A nanobody against a RelE/ParE family toxin

Target, a type II toxin-antitoxin system RelE/ParE family toxin from unclassified Candidatus Omnitrophota: MARHLVSTEKFRRAYRRLSASNQQLVEKALEQLGGYLKTGLAPVGLGITKLAPGVFEVRAGLDVRIVYVEEGPRCFLALLGDHDEVRRFLKRQ

Starting nanobody: QVQLQESGGGSVQPGGSLTLSCAASGYTRDILGYGWFRQAPGKENEGVAAIIVILEKPTYADSVKGRFTISRDNAKDTVYLRMNSLKPEDTAIYYCASRATYGSGGGDYDYWGQGTQVTVSS

Residues are numbered sequentially along each chain. The target site spans a helical face from E27 to T39, another helix bearing F11, R12 and Y15, and nearby strand residues such as L5. The nanobody initially meets it with two of its binding loops, CDR2 and CDR3. All structures here are computer models, and every effect on binding is predicted from them without measurement. Each mutant carries one or two swaps in the running best, which changes only when a mutant outranks it.

1. What happens with L32→F in CDR1 and Y102→S in CDR3? Computed binding goes up sharply, and both swaps are kept. L32 had no lasting contact, whereas F32 lies against target L30 and E31. S102 gives up the tyrosine's contact with E31 and only grazes target G35, while binder D30 now meets target K38. The phenyl ring plausibly fills a gap, though this pair cannot apportion the credit.

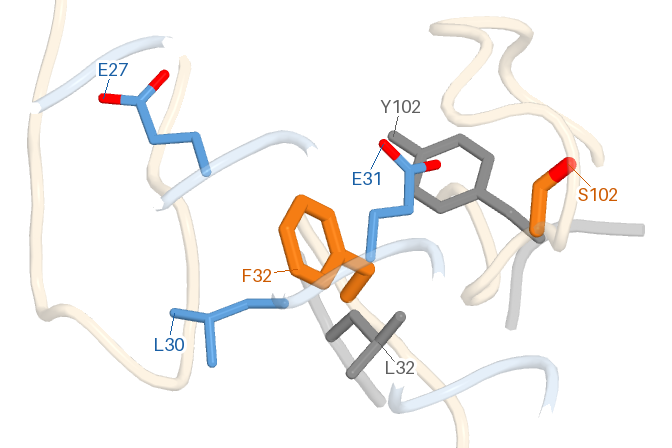
L32→F and Y102→S near target E27, L30 and E31, with old side chains gray, new ones orange and target residues blue. Throughout, dashed lines are the polar contacts of just the one model drawn; only those that persist from model to model count as bonds in the text.

2. How do A100→Q and G103→Y fare together in CDR3? They are predicted to be neutral and are not kept. Q100 skims target E31 as alanine did. Y103, unlike the glycine, reaches target L41 and P43 and forms a backbone hydrogen bond to Q32. Added contacts need not improve a design.

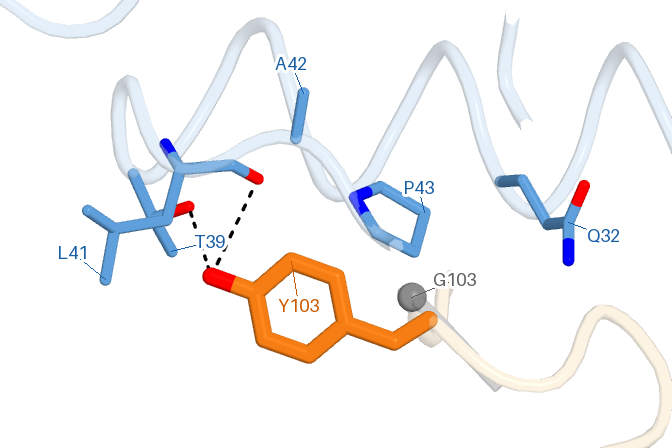
G103→Y beside target Q32, L41 and P43.

3. What about F32→Y, with G105→L in CDR3? This mutant ranks worse. Y32 loses the ring's hold on target L30 and E31, and L105 loses the glycine's faint touch on E31, although binder T101 now rests there. A hydroxyl may be awkward in this snug spot, but either swap could be responsible.

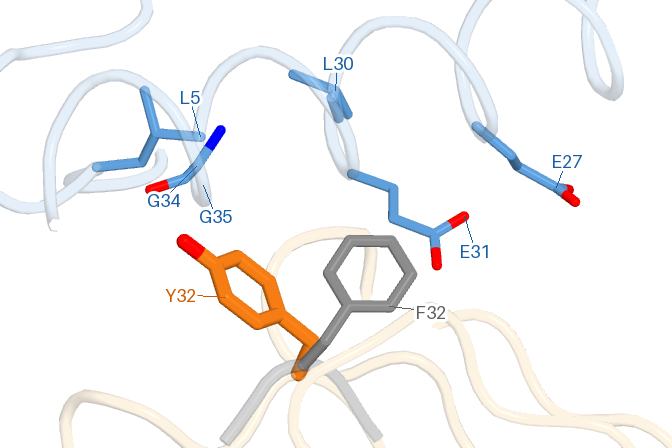
F32→Y near target L30 and E31.

4. What does G103→V do alone? Computed binding goes up, giving a new running best. Valine sits against target G35 and P43 and makes a backbone hydrogen bond to Q32, while the backbones of binder S102 and G107 gain hydrogen bonds to target E31. Y103 also bonded to Q32, so the advantage may lie in how a compact, branched residue shapes the surrounding loop.

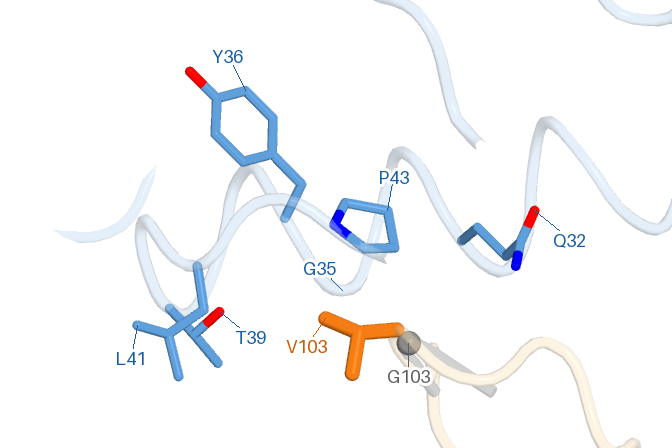
G103→V beside target Q32, G35 and P43.

5. Now take R99→N in CDR3: which way does it go? The swap is predicted to be strongly deleterious. Short, neutral asparagine cannot replace arginine's salt bridge to target E31. Binder T101 also leaves target G34, and S102 and V103 lose their backbone hydrogen bonds, suggesting that the salt bridge anchors the whole loop.

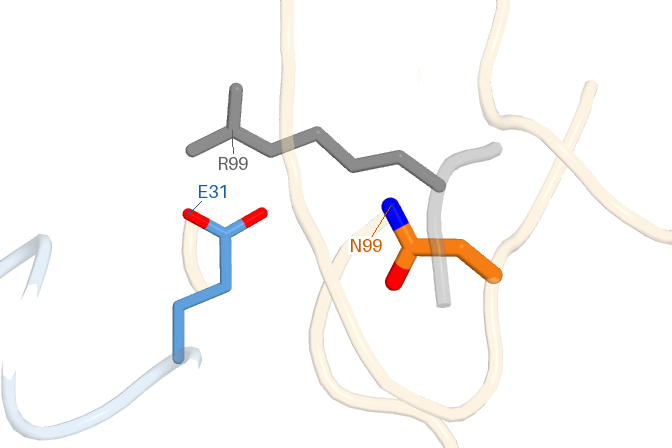
R99→N opposite target E31.

6. What follows from K57→R in CDR2 plus S102→Y? The mutant scores far below the running best. R57 keeps the salt bridge to target E27 and still lies against Y15, but lacks lysine's hydrogen bond to that tyrosine. Y102 retains its backbone bond and spreads over target E31, Q32 and P43, yet binder V103 loses its bond to Q32. Either larger side chain may disturb the fit.

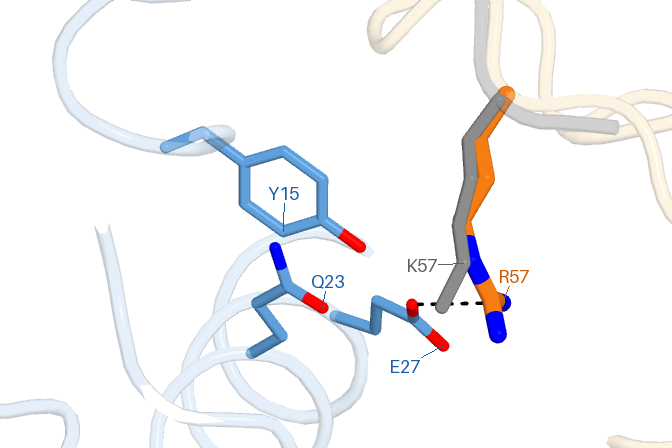
K57→R near target Y15 and E27.

7. Where do R29→N in CDR1 and G105→Q lead? Computed binding goes down. N29 still touches target H4 but without arginine's hydrogen bond. G105 brushed target K28, E31 and Q32; glutamine brushes only E31, and the backbone bonds of binder S102, V103 and G107 disappear. Both mutants replacing G105 rank worse, hinting that the loop needs glycine's flexibility, though neither tests it alone.

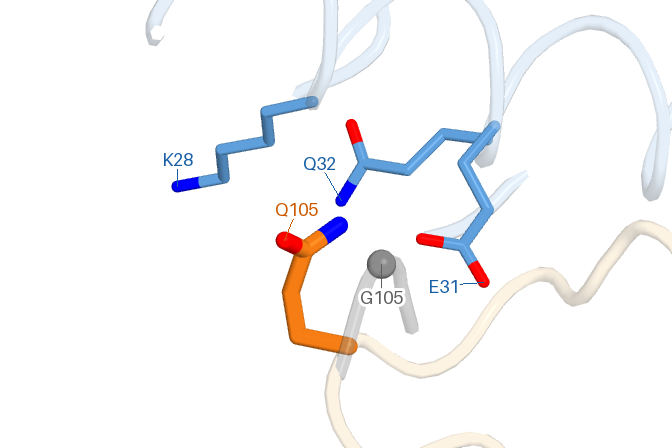
G105→Q near target K28, E31 and Q32.

8. What if F32→L is made by itself? Computed binding drops steeply. Leucine reaches target E31 but not L30. Binder I54 shifts onto L30 and away from target L5, S7 and L77. With position 32 now isolated, phenylalanine clearly matters in the model, probably because its broad nonpolar ring fills the space and helps seat CDR2.

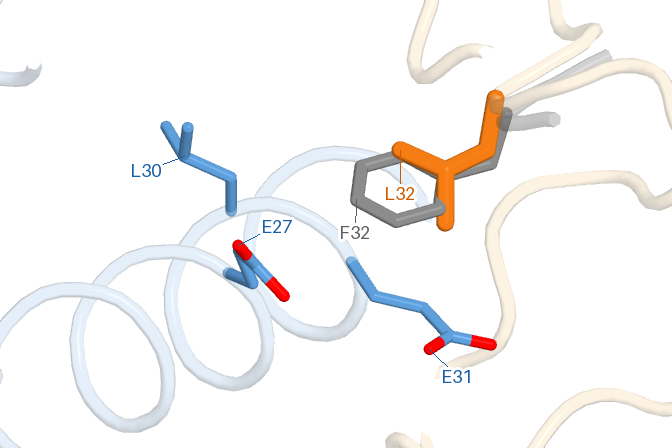
F32→L beside target L30 and E31.

9. How does R29→K combine with L55→E in CDR2? The pair ranks far worse, and the model cannot place the nanobody reliably, so the new contacts are unknown. R29 had bonded to target H4, and L55 had nestled among target F11, Y15 and L30. Putting a charge into that hydrophobic patch is the likelier cause, though this is an inference.

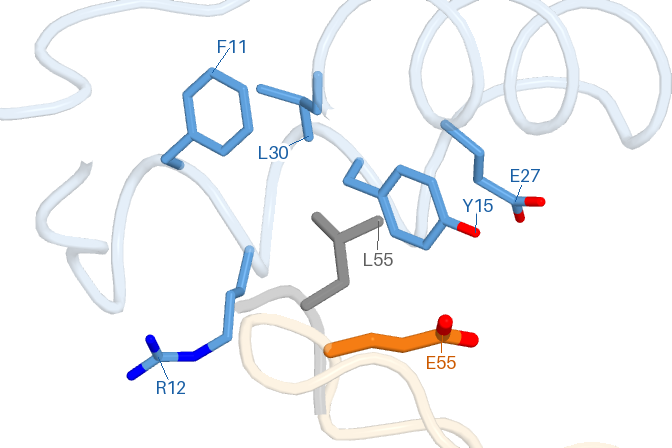
L55→E laid onto the earlier design's pose, near target F11, Y15 and L30.

10. And R29→Y with I54→V in CDR2? This mutant scores above the running best and replaces it. Y29 leans on target H4 without the old hydrogen bond. The smaller V54 keeps its contact and backbone bond with target S7 but lets go of L5 and L77, while binder S102 settles against target E31. These contacts do not readily explain the gain or assign it to either swap.

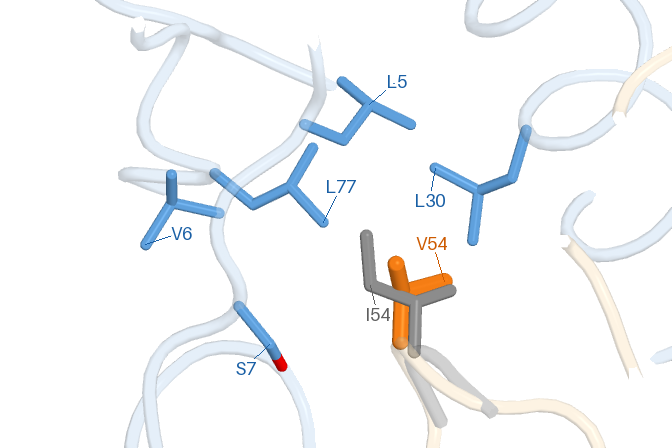
I54→V near target L5, S7 and L77.

11. What is the effect of S104→G in CDR3? It is predicted to be deleterious. Serine lightly touched target K28 and Q32, and glycine skims only Q32. Binder G106 even gains a backbone bond to target E31, so contacts explain little. Another glycine may make an already flexible loop costlier to order.

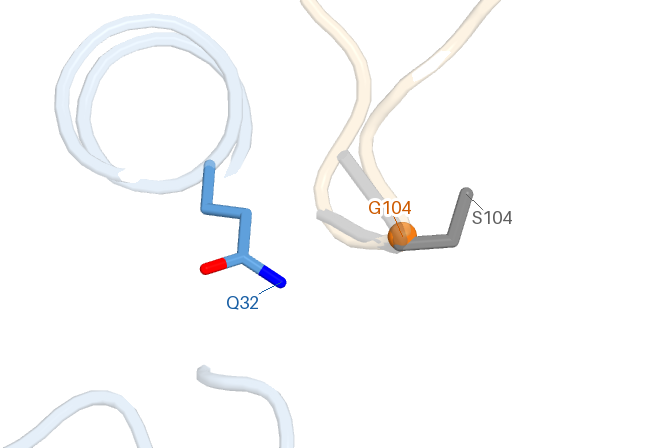
S104→G beside target Q32.

12. How do Y29→V and V103→P compare with the running best? They rank worse. V29 still meets target H4. P103 stays against target G35 but loses P43 and the backbone bond to Q32. Proline has no backbone NH to donate and restricts the loop's shape, making it the more plausible culprit.

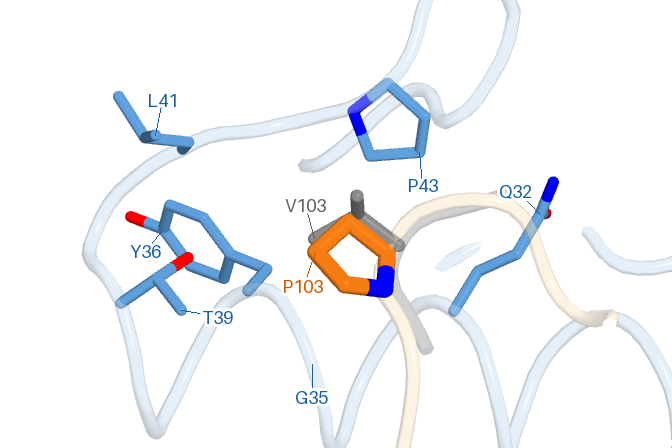
V103→P near target Q32, G35 and P43.

13. What comes of Y27→F in CDR1? Computed binding is about level, so Y27 stays. The tyrosine only grazed target A2, and phenylalanine makes no persistent contact, although binder T101 picks up a backbone bond to target K38. This peripheral hydroxyl seems to contribute little.

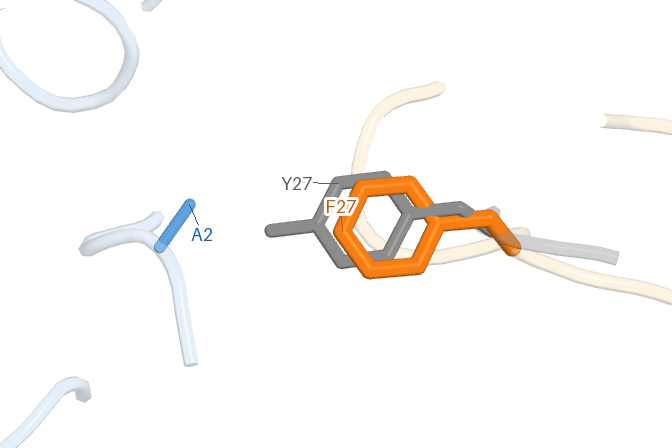
Y27→F near target A2.

14. What does Y29→H bring? The swap is predicted to be neutral, and tyrosine remains. Both rings rest against target H4, so the smaller, more polar one apparently serves about as well.

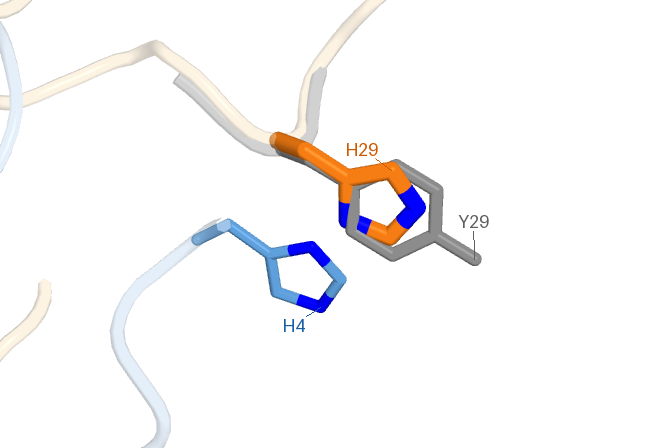
Y29→H beside target H4.

15. Where does T101→Y in CDR3 land? It is predicted to be beneficial and joins the running best. Threonine touched target G34 and hydrogen-bonded to the backbone of G34 and G35. Tyrosine trades those bonds for broad contact with target L5, L30, E31 and G34, plus a backbone bond to K38. Glycine leaves room on a helix surface, and covering that area with a ring probably outweighs the lost bonds.

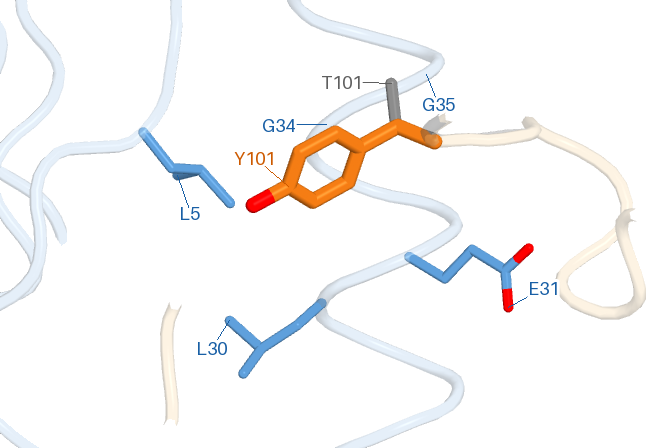
T101→Y among target L5, L30, E31 and G34.

16. What about I52→N in CDR2? It scores below the running best. Isoleucine lay against target E27, and asparagine loses that contact. Binder K57 also loses its hydrogen bond to target Y15. Binder V54 reaches target L77, and binder E56 is no longer close to the like-charged target E9, but neither compensates. Nonpolar bulk at 52 seems to support its neighbours.

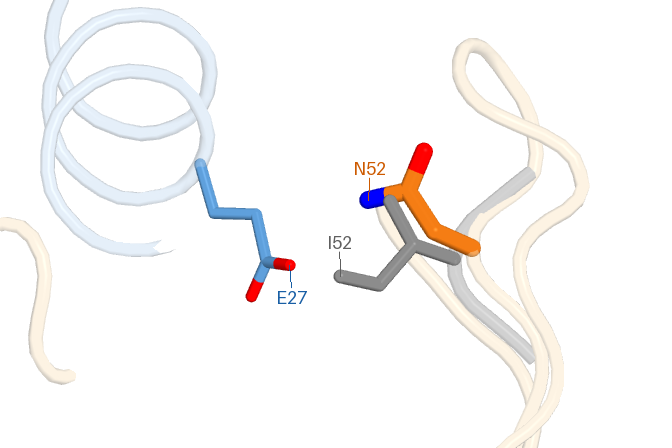
I52→N opposite target E27.

17. How does CDR3 respond to S102→L and G107→T? Computed binding goes down. Both positions lose their backbone bonds to target E31, with L102 merely skimming G35 and T107 out of contact. Binder Y101 and V103 lose their bonds to target K38 and Q32 as well. The loop may need small residues to lie close, though the two effects cannot be separated.

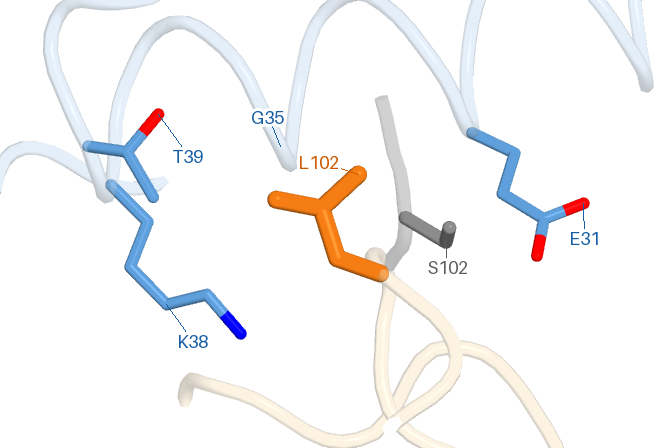
S102→L near target E31, G35 and K38.

18. What happens when I52→T accompanies V103→A? The mutant ranks far worse. A103 preserves valine's bond to target Q32 and contact with G35, and also touches P43. T52, however, loses target E27, binder K57 comes away from target Y15, and binder F32 leaves target L30. The echo of I52→N points to position 52, without excluding a cost from alanine.

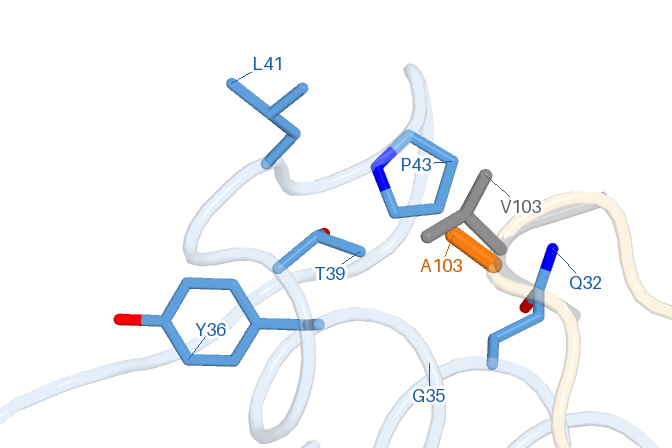
V103→A beside target Q32, G35 and P43.

19. What does Y29→I change? It scores about the same and is not adopted. Tyrosine here touches target M1 and H4, while isoleucine touches only H4. Together with the histidine result, this suggests a tolerant position at the rim.

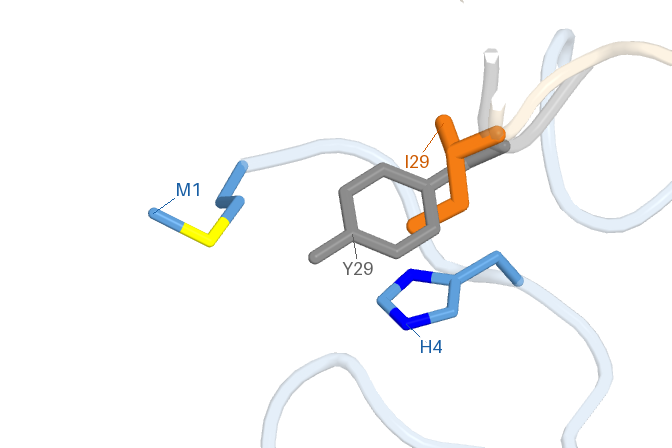
Y29→I near target M1 and H4.

The best design overall is mutant 15, carrying R29→Y, L32→F, I54→V, T101→Y, Y102→S and G103→V. It ranks far better than the start, and its interface is predicted with confidence.

Final nanobody: QVQLQESGGGSVQPGGSLTLSCAASGYTYDIFGYGWFRQAPGKENEGVAAIIVVLEKPTYADSVKGRFTISRDNAKDTVYLRMNSLKPEDTAIYYCASRAYSVSGGGDYDYWGQGTQVTVSS

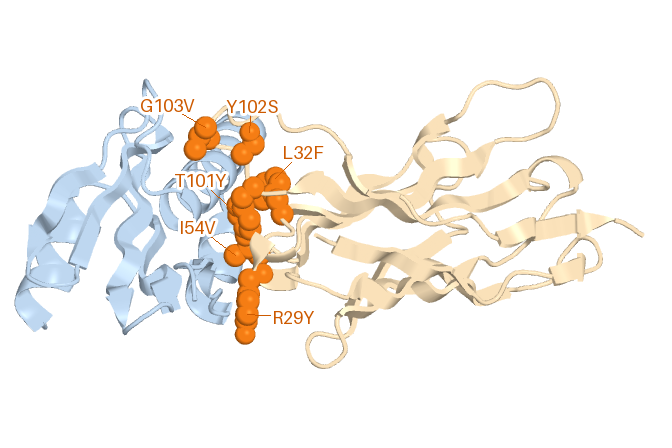
The whole final complex, with the target pale blue, the binder pale orange and side chains that differ from the start as orange spheres.

What does this target want from a binder? The predictions favor nonpolar cover around target L30: phenylalanine at binder position 32, tyrosine at 101, and leucine at 55, which also meets target F11 and Y15. They favor isoleucine at 52 against target E27, and arginine at 99 paired with target E31. The best model also has salt bridges from binder K57, E56 and D30 to target E27, R12 and K38 respectively, and a backbone bond from binder V54 to target S7, none tested in isolation.

In CDR3, the predictions favor valine at 103 and serine at 104, within a loop whose backbone bonds to target E31 and Q32. Positions 27 and 29 allow some freedom. The clearest things to avoid are losing R99, shrinking F32, making 52 polar and putting glycine at 104. On the weaker evidence of paired swaps, the predictions also disfavor tyrosine at 32, glutamate at 55, arginine at 57, proline at 103, and larger side chains at 102, 105 or 107.